# A helical minibinder against an AsnC family regulator

The starting design is a 69-residue helical minibinder that rests its first two helices against an AsnC family transcriptional regulator from Micrococcaceae.

Target: MATSKPTRELDGLDAEILLALVEEPDATTVSLAQRLSVSRNTIQARLQKLNDGVLESFQRRITPRALGYEVTAFMNASIRQGYDKQTMQALSEIPEIMEIFATTGDADLRLTIAATSPEDLYRVNHLILDIPGIVRTSTAVVLREFLGYRTKPLLERIAE

Starting design: EEDYDALAIIRDLQRLANIAMNKGEKELAVRAIELLKEVYRKYESGEMDEEMIERFLRIKEAVEELQRQ

A model of the two together, with the target as the first chain:
Amino acid sequence: MATSKPTRELDGLDAEILLALVEEPDATTVSLAQRLSVSRNTIQARLQKLNDGVLESFQRRITPRALGYEVTAFMNASIRQGYDKQTMQALSEIPEIMEIFATTGDADLRLTIAATSPEDLYRVNHLILDIPGIVRTSTAVVLREFLGYRTKPLLERIAE
Amino acid sequence: EEDYDALAIIRDLQRLANIAMNKGEKELAVRAIELLKEVYRKYESGEMDEEMIERFLRIKEAVEELQRQ
Repeated sequence: MATSKPTRELDGLDAEILLALVEEPDATTVSLAQRLSVSRNTIQARLQKLNDGVLESFQRRITPRALGYEVTAFMNASIRQGYDKQTMQALSEIPEIMEIFATTGDADLRLTIAATSPEDLYRVNHLILDIPGIVRTSTAVVLREFLGYRTKPLLERIAE
Repeated sequence: EEDYDALAIIRDLQRLANIAMNKGEKELAVRAIELLKEVYRKYESGEMDEEMIERFLRIKEAVEELQRQ
């Protein structure tokens, strides 16, 4: 019986293009073609592919601190059975919630929260607790970011 | 005096902050969050402040009183 290995969505050229863009976000198709010794048409085709499902939106590049949100917290939240849809709708309306994950473990959701201050974090925490489907929350304040979000080392493995 | 480890204080302050938040005690929650950040900054510089320990103990007593009610 043949075993099936996961097919990577990106090949080596895709990874080289992405690595170049990590270093030089404004790189043109002309410069990328020169750097990678491929045609401009090849670069253009690959960029269209990457923009359709690989690259996330520009907002991912904006740090909350620049917007005045100097406090980051991770919250675990438990949801009352039968309230999933209305709870998710209410949570989605809170601008300070940057992302929500469904997780395994003792809680149902893990949220990333941006707040301007400890007092603002309290306010946001209480907006969430007031949602009828939220049973309880447990919030952990981020003290320091030792290693920021990054994909470059993963790209380097693919480009090898 | 008792031996207070900065990281143990931070963990306890985080627990105390959550209790205060869930009980609607805004002032205590905010104080706990502010203090845990200050303790972390002092931990990074290598010094624990005796005043910080006293503030921690006051917050701990106040939150424990809430739990008894």

Residues numbered up to 69 here belong to the binder, and higher numbers to the target. Helix 1 hydrogen-bonds to the backbone of the target strand running from Thr137 to Val141. Helix 2 lies across a target helix bearing Pro118, Glu119 and Tyr122, then reaches the loop at Leu143 and Arg144.

All structures and outcomes are computed predictions, with no measured affinities behind them. Each trial mutates the incumbent, the best design so far, and is compared with it.

## The charged ends of helix 2

Trial 1 combines Lys26→Glu and Glu44→Leu. Lys26 packs against Tyr122 and forms a salt bridge with Glu119, while Glu44 pairs with Arg144. Predicted binding is weaker. Glu26 still meets Tyr122, but both bridges disappear, and Glu34 now sits near the like-charged Glu119. Poorer charge matching probably contributes, though the cost cannot be divided between the mutations.

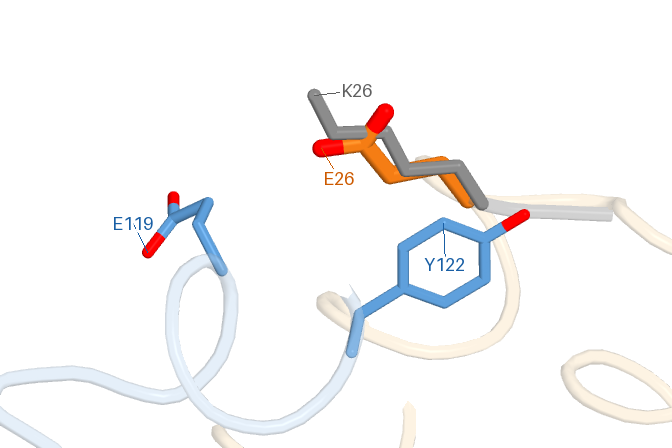
Lys26→Glu near Glu119 and Tyr122, with the old side chain gray, the new one orange and target residues blue. These views use one predicted model apiece and draw its polar contacts as dashes; the text follows the consensus of the predictions, so the two can differ.

## The strand edge and the turn between the helices

Trial 2 makes Asn18→Thr, Glu25→Ile and Tyr40→Glu. Asn18 lies against Ser138 and Thr139, bonding to the latter's backbone; Glu25 grazes Tyr122; Tyr40 covers Leu143 and Arg144. The variant ranks far lower, and no reliable complex emerges. Shortening the reach to the strand or removing the aromatic ring could each be responsible.

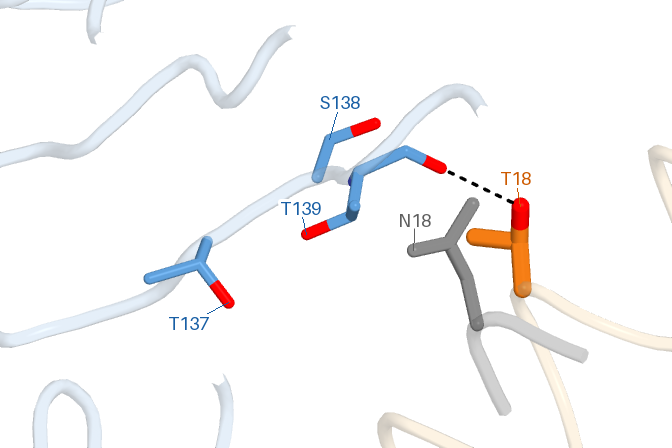
Asn18→Thr beside Thr137, Ser138 and Thr139.

In trial 3, Met21→Gln accompanies Asn22→Val. Met21 rests on Tyr122 and Asn125, with a backbone hydrogen bond to His126, and Asn22 bonds to the Thr137 backbone. Predicted binding is essentially unchanged, so the incumbent stays. Gln21 keeps the packing, reaches Leu129, and hydrogen-bonds to Asn125 and the Tyr122 backbone. Val22 makes no lasting contact, and the Asn18–Ser138 and Gly24–Tyr122 interactions lapse. Gains and losses may cancel.

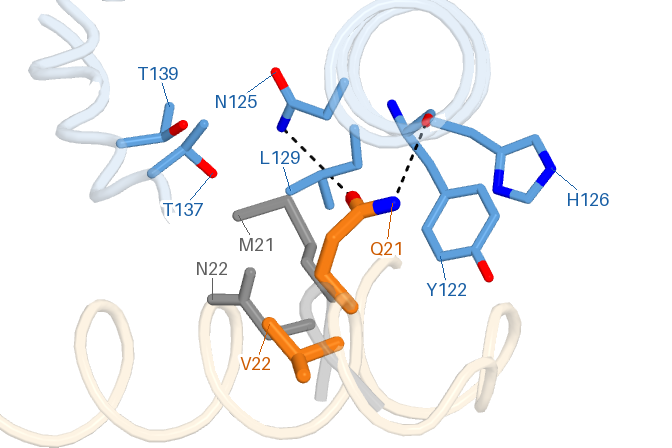
Met21→Gln and Asn22→Val near Tyr122, Asn125, Leu129 and Thr137.

Trial 4 introduces Gly24→Tyr and Val30→Tyr. Gly24, in the turn, makes a backbone hydrogen bond to Tyr122, and Val30 sits against Pro118 and Glu119. The pair comes out far behind in the prediction, with no dependable placement. Two large rings may simply not fit where small residues allow a close approach.

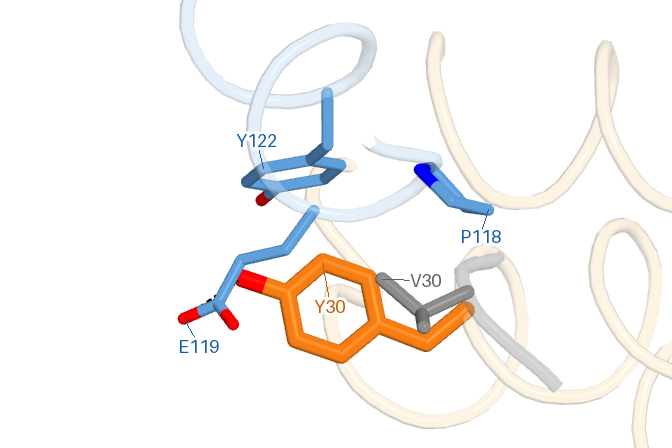
Val30→Tyr beside Pro118, Glu119 and Tyr122.

Trial 5 brings together Gln14→Leu, Ile33→Ser and Lys37→Phe. Gln14 lies over Ala140 and bonds to the backbones of Thr139 and Val141. Ile33 contacts Pro118 and Val141, while Lys37 only brushes Val71. Predicted binding is greatly reduced, and the docking becomes uncertain. Leucine's side chain cannot hydrogen-bond and serine offers little nonpolar surface, so there is more than one plausible cause.

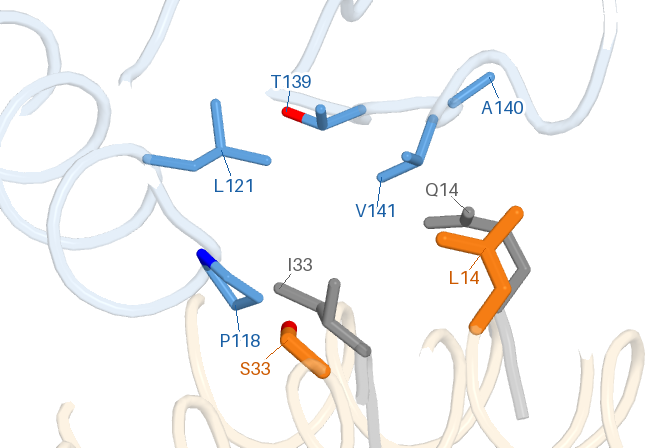
Gln14→Leu and Ile33→Ser among Pro118, Leu121, Thr139, Ala140 and Val141.

Trial 6 tests Glu25→Ser alone, at a turn position that scarcely reaches Tyr122. It ranks about level and is not kept. Ser25 is equally peripheral, and Met21 shifts from Tyr122 to Leu121. The glutamate apparently adds little.

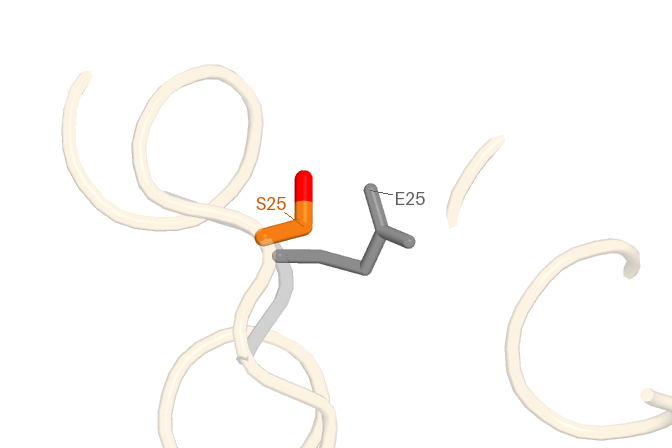
Glu25→Ser, with no target residue close enough to draw.

## The face of helix 2

Trial 7 makes Ala29→Ile, Tyr40→Ser and Glu44→Asp. Ala29 nestles against Tyr122, Tyr40 spans Leu143 and Arg144, and Glu44 pairs with that arginine. The design ranks much lower and lacks a credible bound position. Crowding at Tyr122, loss of the ring and a shorter acid are all possible reasons.

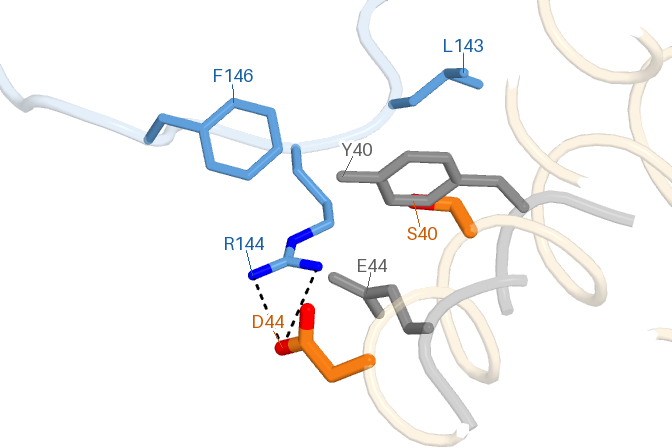
Tyr40→Ser and Glu44→Asp near Leu143, Arg144 and Phe146.

Trial 8 pairs Gly24→Ala with Val30→Phe, altering the turn residue bonded to Tyr122 and the valine against Pro118 and Glu119. Predicted binding is far weaker, with no trustworthy arrangement of the chains. The ring may be too bulky, or the turn may need a backbone shape that glycine adopts most easily.

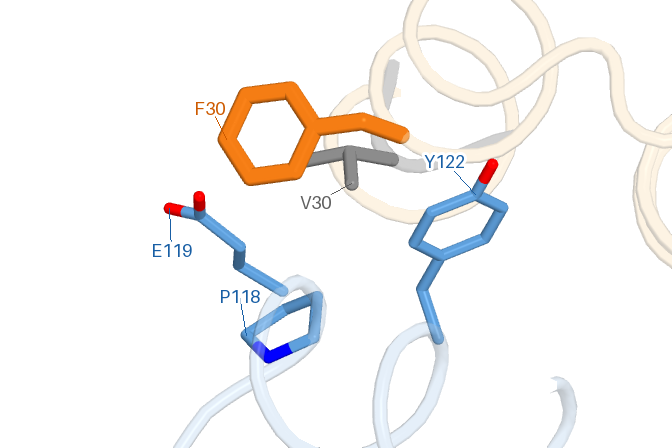
Val30→Phe next to Pro118, Glu119 and Tyr122.

Trial 9 isolates Val30→Tyr, at that same contact with Pro118 and Glu119. It falls far behind in the prediction, again without a reliable pose. This mutation suffices to cause a large loss, and all three aromatic variants fit the inference that space here is tight. Whether Gly24 matters remains open.

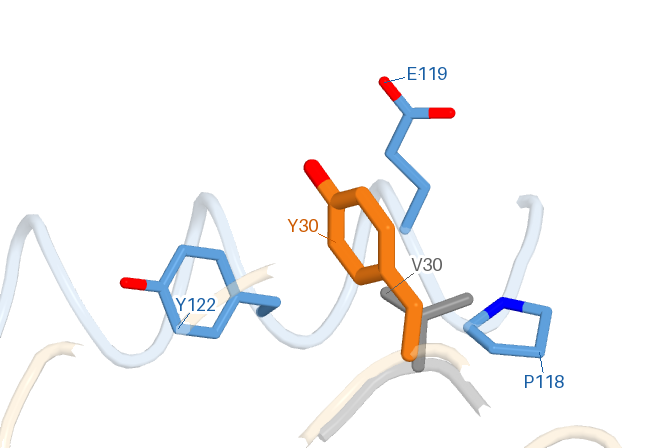
Val30→Tyr with Pro118, Glu119 and Tyr122.

In trial 10, Ala29→Gln lengthens a small side chain that meets Tyr122. Predicted binding is reduced. Gln29 retains that contact and adds a hydrogen bond to the Pro118 backbone, but Met21 loses its packing on Tyr122. The extra bond seemingly fails to repay the cost of accommodating a larger, polar group.

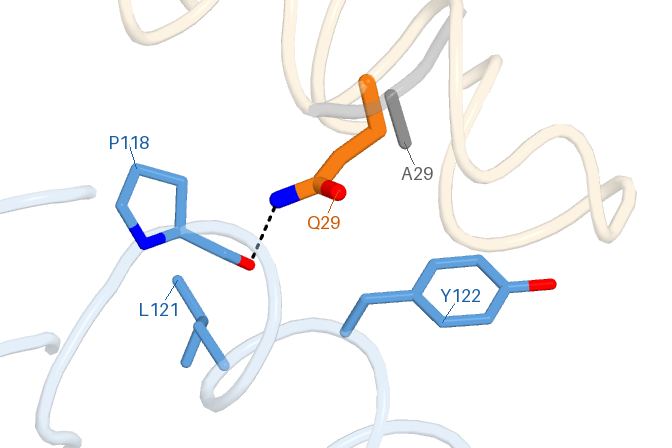
Ala29→Gln among Pro118, Leu121 and Tyr122.

Trial 11 combines Glu34→Lys and Lys37→Tyr. Glu34 lies against Pro118, and Lys37 hardly reaches Val71. The variant comes out ahead in the prediction and becomes the incumbent, carrying both mutations forward. Lys34 keeps the Pro118 contact and takes over the Glu119 salt bridge from Lys26, while Tyr37 settles on Val141 and Leu143. Better charge matching and added nonpolar packing may both help.

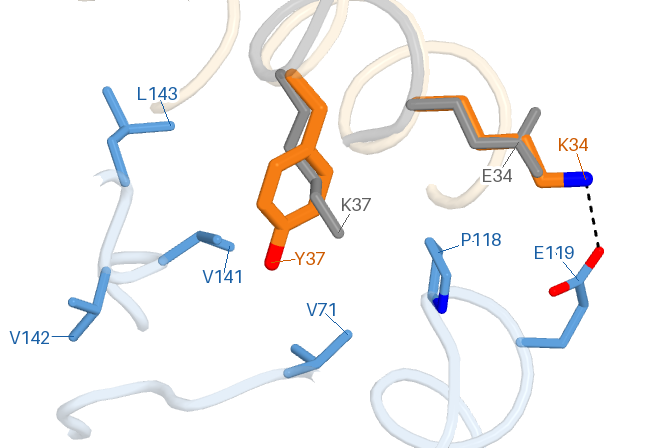
Lys37→Tyr and Glu34→Lys near Val71, Pro118, Glu119, Val141 and Leu143.

## The target strand and the loop beyond it

Trial 12 makes Gln14→Arg, Lys26→Phe and Tyr40→Gln. Gln14 bonds to the strand, Lys26 now contacts only Tyr122, and Tyr40 covers Leu143 and Arg144. The result ranks far lower, with no convincing complex. Arginine lacks the amide's hydrogen-bond acceptor and glutamine lacks the ring's broad face, but no single mutation can be blamed.

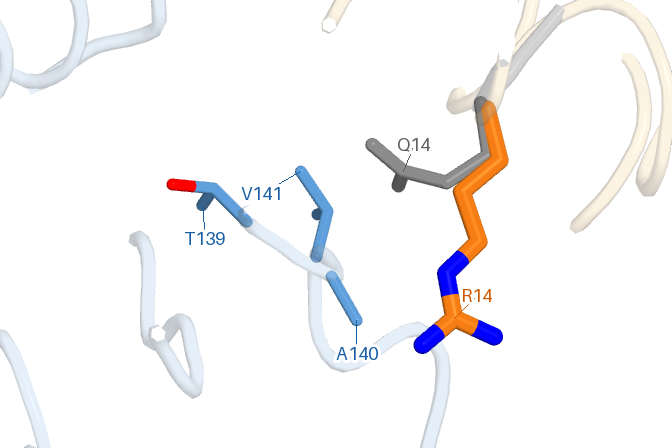
Gln14→Arg near Thr139, Ala140 and Val141, with the variant laid onto the earlier design's pose.

Trial 13 changes only Gln14→Ile, replacing the side chain that lies over Ala140 and bonds to Thr139 and Val141. Predicted binding is much weaker. Ile14 makes no persistent target contact. An exposed strand edge presents backbone NH and carbonyl groups, which an amide can satisfy and a hydrocarbon cannot, the likely reason for the loss.

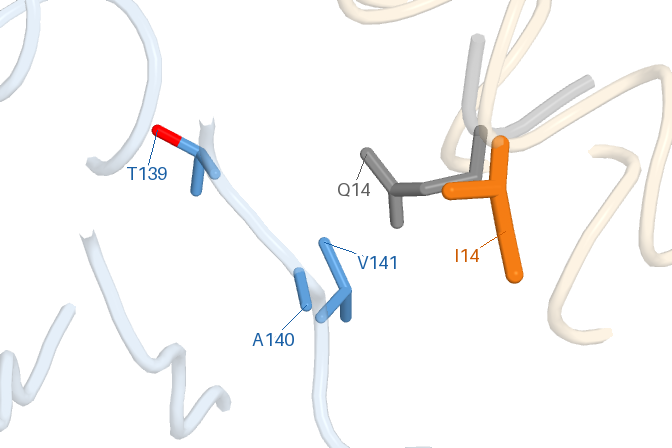
Gln14→Ile facing Thr139, Ala140 and Val141.

Trial 14 applies Tyr37→His and Tyr40→Phe. The first tyrosine rests on Val141 and Leu143, the second on Leu143 and Arg144. This design comes out far behind in the prediction. Phe40 preserves its packing, but His37 only skims Val141, Val142 and Leu143. Leu36 gains contact with Val141, and Gln14 loses its bond to Thr139. The smaller, more polar ring at 37 is a likely cause, although the missing hydroxyl at 40 may also count.

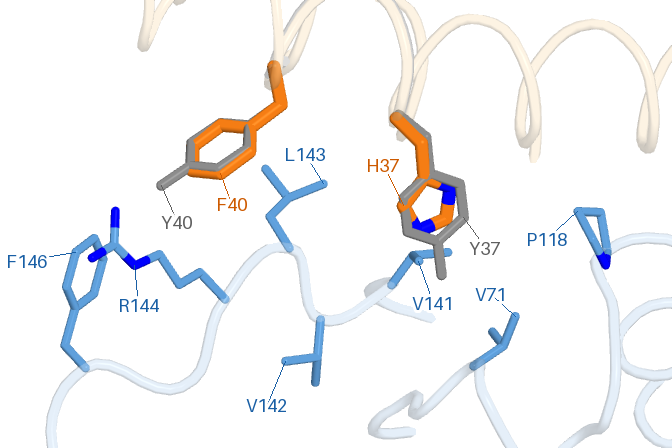
Tyr37→His and Tyr40→Phe near Val141, Val142, Leu143 and Arg144.

## The rim and the helix 1 amides

Trial 15 makes Ser45→Ala, late in helix 2, where the serine has no stable contact with the target. Predicted binding is improved, and the incumbent now includes Ala45. The alanine also stays clear of the target, so contacts do not explain the gain. Its greater helix propensity may steady the binder.

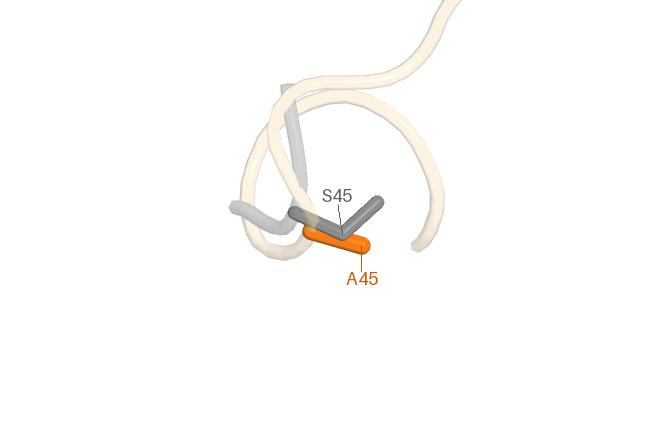
Ser45→Ala, with no target residue near enough to show.

Trial 16 joins Asn22→Ser to Lys26→Glu. Asn22 bonds to the Thr137 backbone, and Lys26 leans on Tyr122. There is no clear change in predicted binding, and neither mutation is kept. Ser22 gives up the bond and just grazes Leu129, while Glu26 maintains the Tyr122 contact. The Thr137 bond looks dispensable, and an acid at 26 seems tolerable with Lys34 serving Glu119.

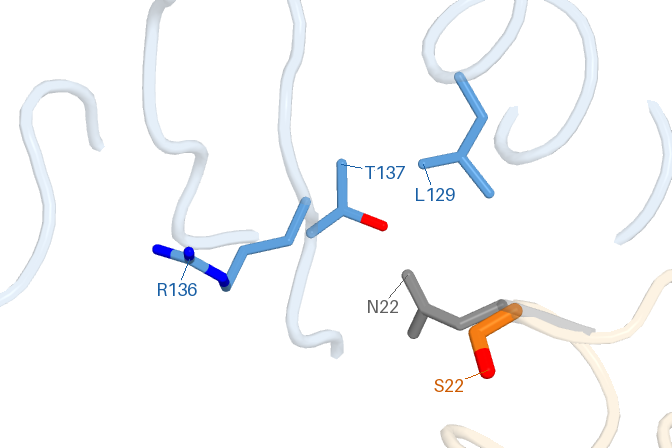
Asn22→Ser near Leu129, Arg136 and Thr137.

Trial 17 comprises Asn22→Lys, Lys26→Thr and Lys34→Arg, at the contacts with Thr137, Tyr122, and Pro118 and Glu119, respectively. It ranks much lower and cannot be placed with confidence. Arginine preserves the charge at 34, yet its larger tip might fit poorly, or either other mutation might be responsible. The cause is unresolved.

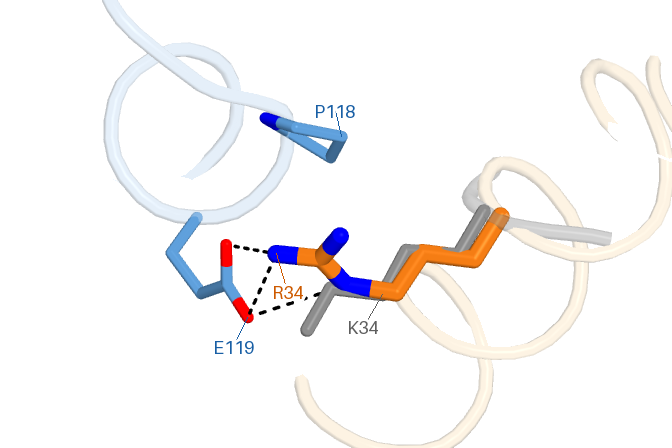
Lys34→Arg beside Pro118 and Glu119.

Trial 18 makes Gln14→Asn, Lys26→Glu and Met52→Gln. Gln14 bonds to the strand and covers Ala140, Lys26 touches Tyr122, and Met52 in helix 3 has no regular target partner. Predicted binding is stronger, and all three mutations enter the incumbent. Asn14 bonds to both Thr139 and Val141 without the Ala140 packing, Glu26 stays on Tyr122, and Gln52 remains off the interface. Tyr37 loses its Leu143 contact. The shorter amide may hold the strand with less flexibility, but the contacts do not show which mutation helps.

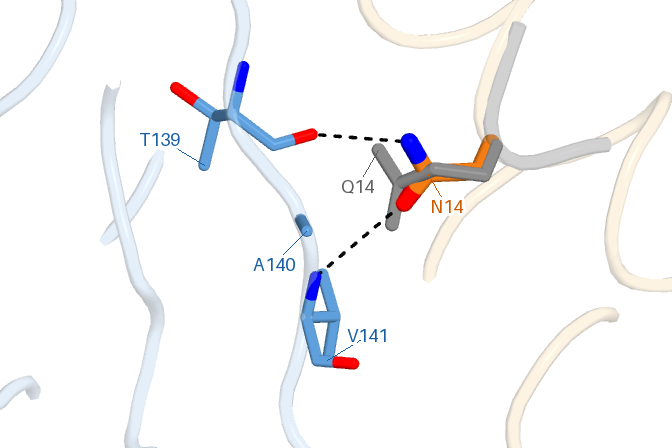
Gln14→Asn against Thr139, Ala140 and Val141.

## What the target wants from a binder

The best design is that of trial 18, carrying Gln14→Asn, Lys26→Glu, Glu34→Lys, Lys37→Tyr, Ser45→Ala and Met52→Gln. It ranks far higher than the start, with a confidently predicted interface.

Final design: EEDYDALAIIRDLNRLANIAMNKGEEELAVRAIKLLYEVYRKYEAGEMDEEQIERFLRIKEAVEELQRQ

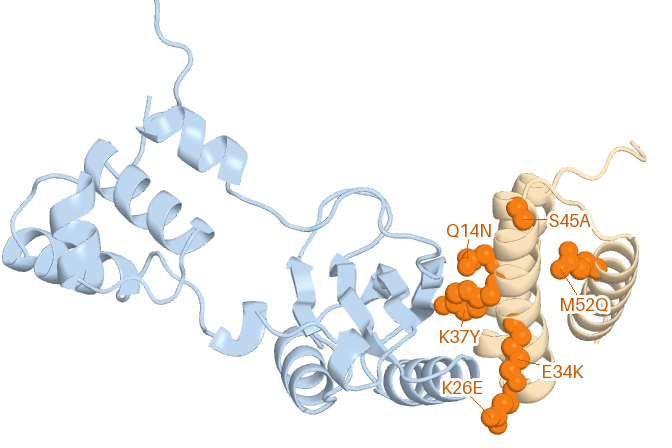
The final complex, with the target pale blue, the binder pale orange and side chains that differ from the start as orange spheres.

Along the target strand, the predictions favor an amide at binder position 14 to bond with the Thr139 and Val141 backbone, supported by Asn18. Against Pro118 and Tyr122 they favor compact Ala29 and Val30, flanked by Met21 and Ile33. The nonpolar patch of Val71, Val141 and Leu143 is covered by Leu36, Tyr37 and Tyr40. Charges pair Lys34 with Glu119 and Glu44 with Arg144. Much of this support comes from combined mutations or retained contacts, so it is less certain position by position.

Positions 22, 25 and 26 accept some substitutions, and alanine is preferred to serine at 45, away from the target. The predictions argue against a nonpolar side chain at 14, an aromatic ring at 30, added bulk at 29 and, more tentatively, replacing either interface tyrosine or giving up both salt bridges.